The starting design is a 121-residue nanobody that sits across the strands and adjoining loops of its target, a DUF3168 domain-containing protein. All structures and binding effects described here are computed, not measured.

Target sequence: MTIFQFGLQSTIYAALNNDSNLTSTLGASVFDDVPENTGYPYVQIGEDQASDFSTKDATGSEVTVEMDIWSRYRGSKEAKEIMDRIHTLLHDSSLTVSGTNLINLRFEFSDLVRDPDGITRHGIMRFRAILLG

Starting nanobody: QVQLVESGGGVVQPGRSLRLSCAASGFISGIVYMGWYRQAPGKQRELVARIFIRRRSINYADSVKGRFTISRDNSKNTMYLQMNSLKPEDTAVYYCAALVRSPSRSASYHWGQGTQVTVSS

In silico complex, binder last:
Amino acid sequence: MTIFQFGLQSTIYAALNNDSNLTSTLGASVFDDVPENTGYPYVQIGEDQASDFSTKDATGSEVTVEMDIWSRYRGSKEAKEIMDRIHTLLHDSSLTVSGTNLINLRFEFSDLVRDPDGITRHGIMRFRAILLG
Amino acid sequence: QVQLVESGGGVVQPGRSLRLSCAASGFISGIVYMGWYRQAPGKQRELVARIFIRRRSINYADSVKGRFTISRDNSKNTMYLQMNSLKPEDTAVYYCAALVRSPSRSASYHWGQGTQVTVSS
């Protein structure tokens, strides 16, 4: 993990974990590393992927961040509400990332599937960030 | 069009080990994660372990944690499940699965045919 990737992941974690609508009203726990016996629902923030995005005048990175939403509510409502809140918190947000400048953070895609266990709903979200300097 | 082929099942005594393999072919660039699911007669299918392809995340079911290890050989597009300290409760058909996504469609699961694991004296 580069210093840009660590700073971005930490910033995203804080943005989600400190939001009372996500963590208290919707009741979603937020983790980088999911503890054993974690209750539903929860969000796991995955490791980032980075590639060079330097311009003529500045050094930069293009970073993707994926996360997984796990829900056992009967139906898709809980997962969708959690995913909608995450989108609201992150898309076009003005987050401060230590050691670099966040140029943008944008939602890229999401999917919601039923896990093969027949009871768990699994949401997948990807965001893309441009970091310069 | 992802194809998954499992191997390595069999009959073993309690306390012994087995190693399952799952070779993936076809549209493998769309695989988000691969995993093992198992289903015993009369029971629901359950997760055993999964491994994310483009990141270093691994999930285990609580019932197998510490005994089973999932791994992947990227050069062969093959996933493995090392099953140690096997118990009669591990008896099931084990299925290799892949969650596949493409730019033009929602993610969906693709399945192997399954391999029987039987743990009995």

Residues are numbered sequentially along each chain, not by an antibody scheme. The binder's CDR2 faces the target's acidic strand residues Glu66 and Asp68, while CDR3 lies over target Phe109, Asp111 and Val113. The binder's framework residues Tyr37, Arg45 and Trp111 gather around Pro116 in a target loop.

Should we expect Arg55 to Tyr, in CDR2, to boost binding? No, a decline is predicted, and the starting design remains the baseline, the best design so far. The arginine rests against target Gly46 and forms salt bridges with Glu66 and Asp68. The variant cannot be placed confidently, but losing a positive charge beside these acids is a plausible cause.

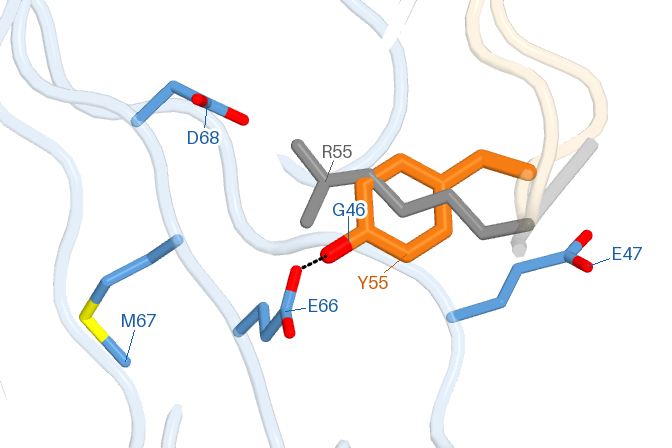
Arg55 to Tyr, with the old side chain gray, the new one orange, and target residues including Gly46, Glu66 and Asp68 blue. Here and below, any dashes link polar atoms that lie close in one sampled model; the text goes by what most predictions agree on, which may be fewer bonds.

If you tried Tyr109 to Ala in CDR3, what would you anticipate? The prediction is weaker binding. The tyrosine hydrogen-bonds to target Asp115 and lies against Pro116. Alanine has neither the hydroxyl nor the ring for those jobs, though without a reliable pose this explanation remains an inference.

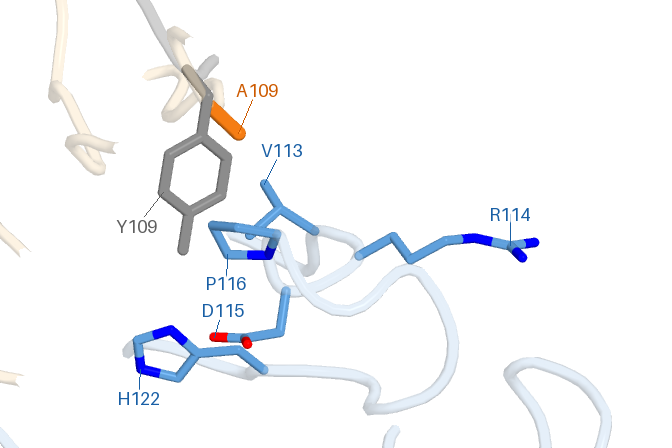
Tyr109 to Ala beside target Val113, Asp115 and Pro116.

Is the Tyr33 to Phe variant, altered in CDR1, a stronger binder? No, it is predicted to bind about as well, so the baseline keeps tyrosine. Either ring leans on target His122, suggesting that the hydroxyl adds little. Elsewhere, binder Arg54 gains contacts with target Thr64 and Glu66, while binder Tyr37 loses its hydrogen bond to target Asp115.

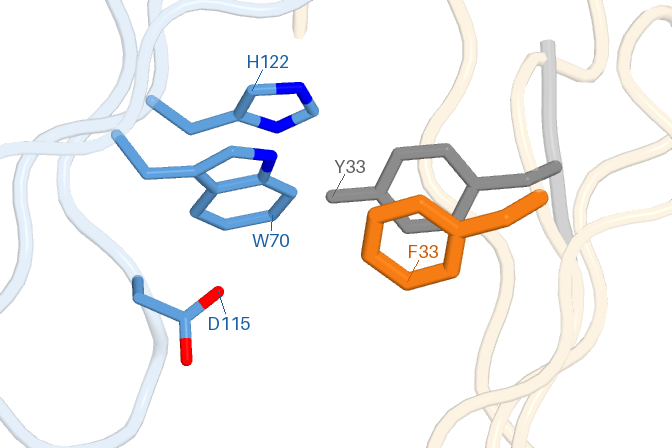
Tyr33 to Phe beside target Trp70, Asp115 and His122.

Does binding go down after the binder's Arg55 to Gln mutation? Yes, predicted binding falls, and arginine stays. Glutamine is polar but neutral, so it cannot reproduce the salt bridges to target Glu66 and Asp68. That points toward charge, although this variant's placement is too uncertain to show its contacts.

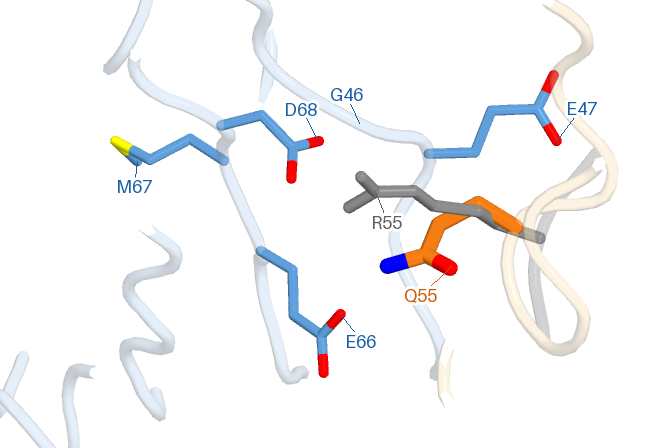
Arg55 to Gln near target Glu66 and Asp68, with the variant laid onto the baseline's pose.

Should we expect Ala107 to Leu, in CDR3, to strengthen binding? Yes, a boost is predicted, and this variant becomes the baseline. Alanine touches target Asp111 and makes a backbone hydrogen bond to it. Leucine gives up that bond but reaches Val113 as well, and this hydrophobic contact may explain the gain. Binder Arg105 also settles against target Phe109, while binder Leu99 leaves target Val113 and binder Tyr109 loses its hydrogen bond to target Asp115.

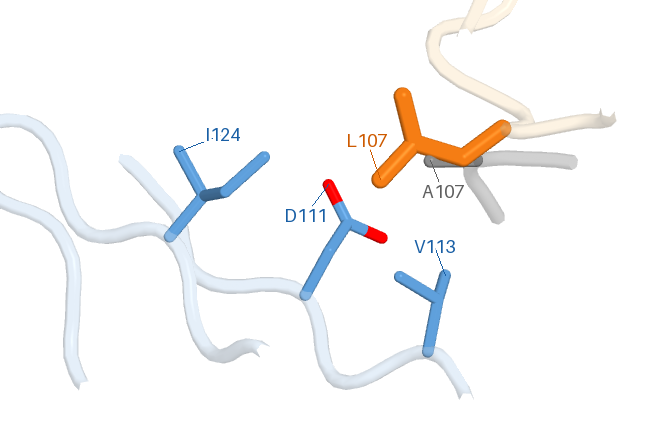
Ala107 to Leu beside target Asp111, Val113 and Ile124.

What would you anticipate from Arg105 to Tyr in CDR3? A decline in computed binding, so the mutation is dropped. Both side chains rest on target Phe109, but in the variant, binder Arg101 loses a salt bridge to target Asp111. The cost may therefore come from disturbing a neighbor.

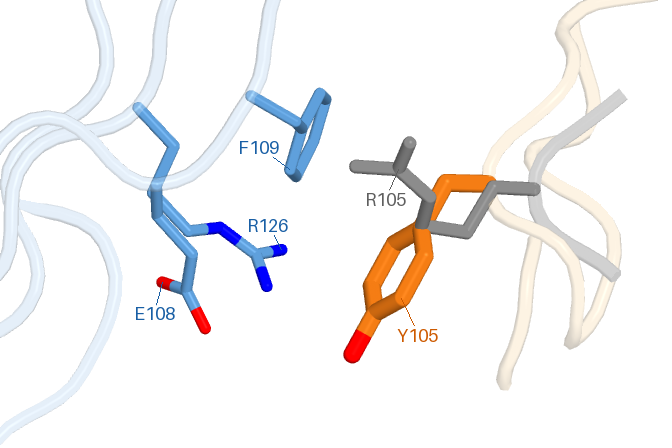
Arg105 to Tyr beside target Glu108, Phe109 and Arg126.

Does Ser57 to Thr, in CDR2, make a stronger binder? Yes, it is predicted to be stronger, and Thr57 joins Leu107 in the baseline. Serine hydrogen-bonds to target Gln44, whereas threonine only grazes Gln44 and Gly46, so its own contacts do not explain the gain. The benefit may be indirect: binder Asn59 now hydrogen-bonds to target Gln44, and binder Asp62 to the backbone of target Asn37.

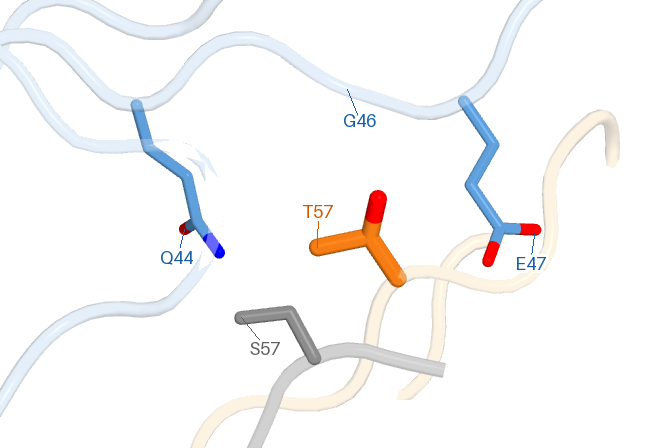
Ser57 to Thr beside target Gln44, Gly46 and Glu47.

On this baseline, does binding fall after the binder's Arg105 to Tyr mutation? Yes, it is predicted to fall, and arginine is retained. Tyrosine sits against target Phe109, which the arginine here only brushes. However, binder Arg101 again loses its salt bridge to target Asp111, and now lies near the like charge of target Arg126. Closer ring contact apparently does not repay that cost.

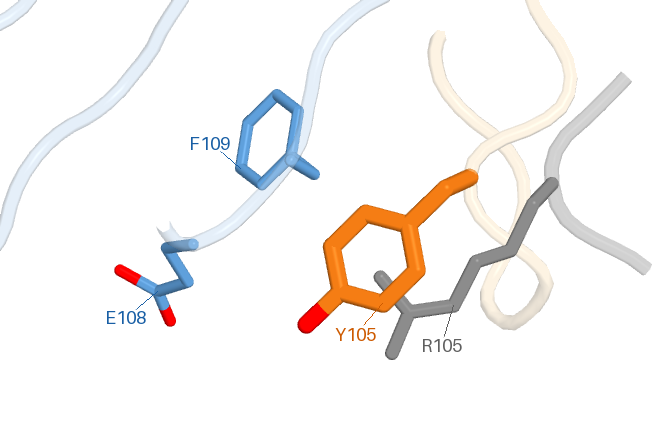
Arg105 to Tyr beside target Glu108 and Phe109.

Is Phe52 to Gln, in CDR2, likely to boost binding? No, expect a decline, leaving the baseline unchanged. The phenyl ring lies against target Asp68 and His122, whereas glutamine hydrogen-bonds to target Gln44 in a shifted pose. Binder Tyr33 gains contacts with target Asp68 and Trp70, but binder Arg55 loses its salt bridges and Asn59 its hydrogen bond. The ring probably helps hold CDR2 in register.

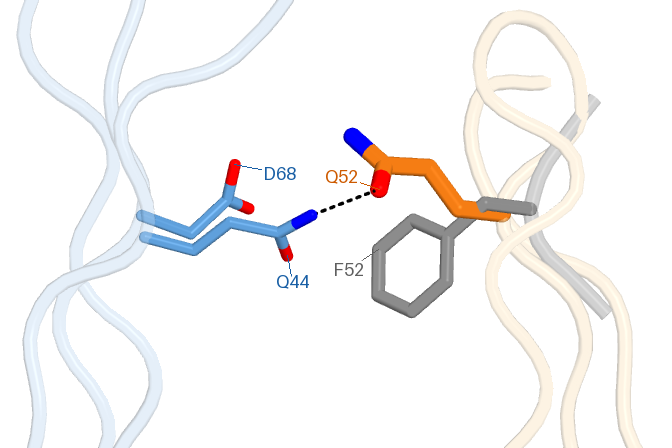
Phe52 to Gln near target Gln44 and Asp68, with the old binder laid onto the new pose.

If you tried Phe52 to Tyr in the binder, what would happen? Essentially no change is predicted, and phenylalanine stays. Tyrosine trades the packing against target Asp68 and His122 for a hydrogen bond to Asp68. Taken with the glutamine result, this suggests that the position favors an aromatic ring, with or without a hydroxyl.

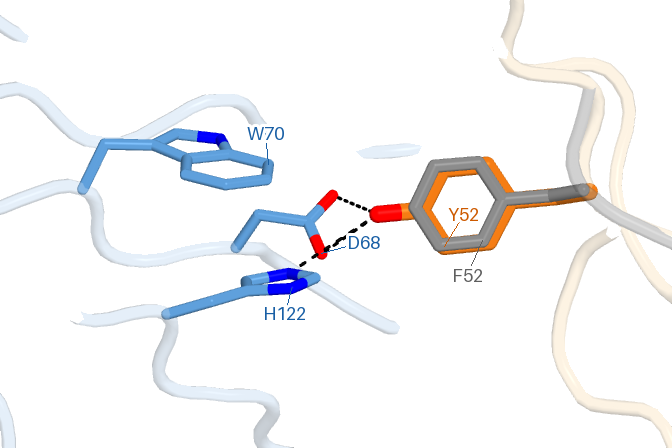
Phe52 to Tyr beside target Asp68, Trp70 and His122.

Is the Arg101 to Asn variant, altered in CDR3, a stronger binder? No, it is predicted to be far weaker and is set aside. Asparagine still touches target Phe109, but this short, neutral side chain cannot keep the salt bridge to Asp111. Binder Asn59 and Asp62 also lose their hydrogen bonds to the target. A new salt bridge from binder Arg105 to target Glu108 apparently does not compensate, suggesting that Arg101 helps anchor the wider interface.

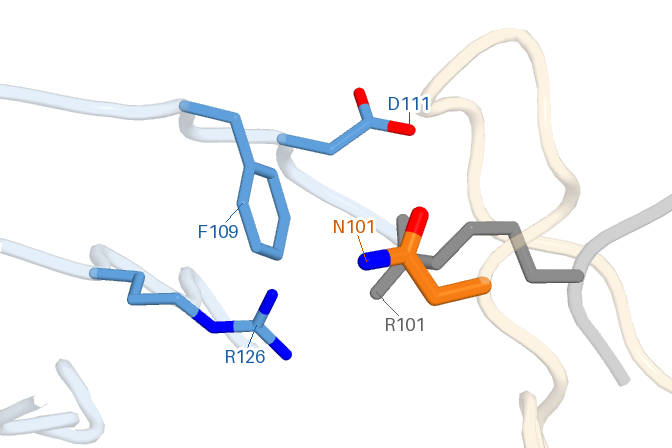
Arg101 to Asn beside target Phe109, Asp111 and Arg126.

Does binding drop after Thr57 to Tyr in CDR2? No, predicted binding rises instead, and Tyr57 replaces threonine in the baseline. Where threonine hardly reaches target Gln44 and Gly46, tyrosine lies against both, extends to Asp68 and hydrogen-bonds to it. The ring seems to fill unused space while delivering its hydroxyl to the acid. Nearby, binder Phe52 meets target Trp70, and binder Arg55 gains packing against target Asp68 and a backbone-to-backbone hydrogen bond with Glu47.

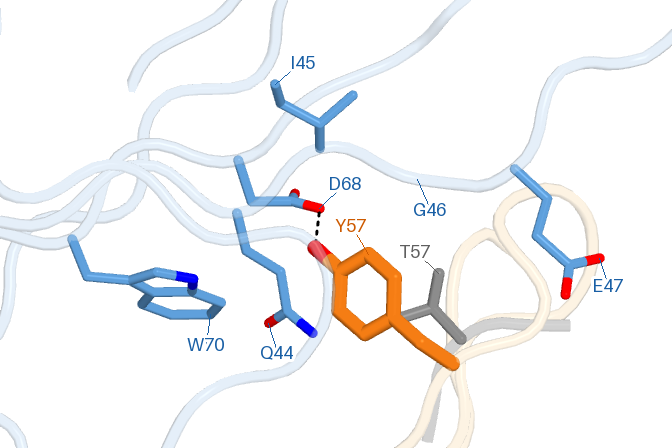
Thr57 to Tyr beside target Gln44, Gly46, Asp68 and Trp70.

Should we expect Arg54 to Gly, in CDR2, to improve binding? No, a decline is expected, so the baseline stands. The arginine hydrogen-bonds to target Gln49 and Thr64 and forms a salt bridge with Glu66, while glycine makes no lasting contact. Neighboring binder Arg55 also loses its backbone bond to target Glu47. These losses seem to outweigh any relief from removing a positive charge near target Arg126.

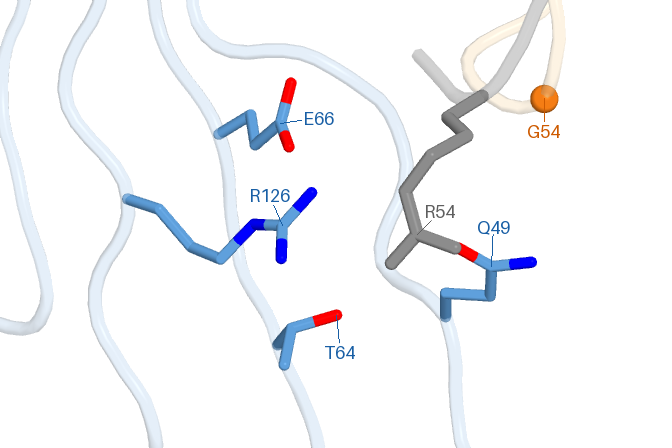
Arg54 to Gly beside target Gln49, Thr64, Glu66 and Arg126.

What outcome would you anticipate for Arg54 to Trp in the binder? Weaker predicted binding, so this mutation is not kept. Tryptophan only skims target Gln49 and replaces neither the arginine's hydrogen bonds nor its salt bridge. Since both a tiny and a bulky replacement fare worse, the position probably depends on a long side chain with a charged, hydrogen-bonding tip.

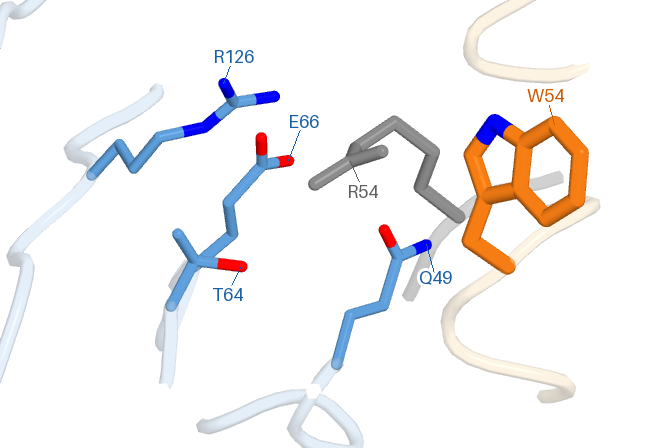
Arg54 to Trp beside target Gln49, Thr64, Glu66 and Arg126.

Does Arg55 to Met, in CDR2, give a stronger binder? No, it is modelled as weaker, and the baseline holds. Methionine preserves the packing against target Gly46, Glu66 and Asp68 and adds Met67, but the salt bridges and the backbone bond to target Glu47 disappear. Binder Asn59 also loses its bond to target Gln44. With tyrosine, glutamine and methionine all falling short here, the missing positive charge is the likeliest common cause.

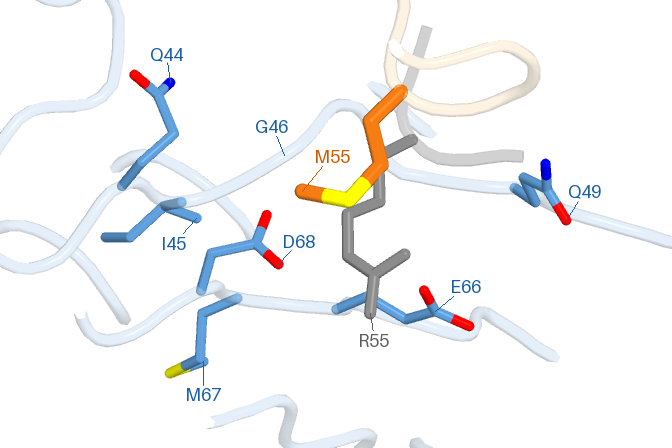
Arg55 to Met beside target Gly46, Glu66, Met67 and Asp68.

The best design overall carries Ala107 to Leu and Ser57 to Tyr, the latter by way of threonine. It is predicted to bind far better than the start, with moderate confidence in its modelled interface.

Final nanobody: QVQLVESGGGVVQPGRSLRLSCAASGFISGIVYMGWYRQAPGKQRELVARIFIRRRYINYADSVKGRFTISRDNSKNTMYLQMNSLKPEDTAVYYCAALVRSPSRSLSYHWGQGTQVTVSS

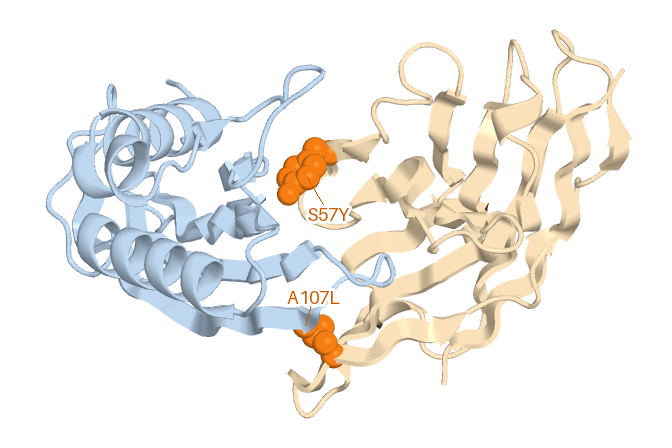
The final complex, with the target pale blue, the binder pale orange, and the changed side chains Tyr57 and Leu107 as orange spheres.

Against this target, the predictions favor positive side chains that reach the acids on its strands: binder Arg54 for target Glu66, binder Arg55 for target Glu66 and Asp68, and especially binder Arg101 for target Asp111. Around those charges, they favor an aromatic ring at binder position 52, a tyrosine at 57 spanning target Gln44, Gly46 and Asp68, and a leucine at 107 reaching target Val113. Binder Tyr109 is worth keeping against target Pro116, alongside the framework contacts, while binder positions 33 and 52 accept either phenylalanine or tyrosine.

The predictions discourage neutral replacements for the binder's Arg54, Arg55 and Arg101, and the removal of its rings at 52 or 109. They also disfavor tyrosine at binder position 105, where contact with target Phe109 comes with the loss of a neighboring salt bridge.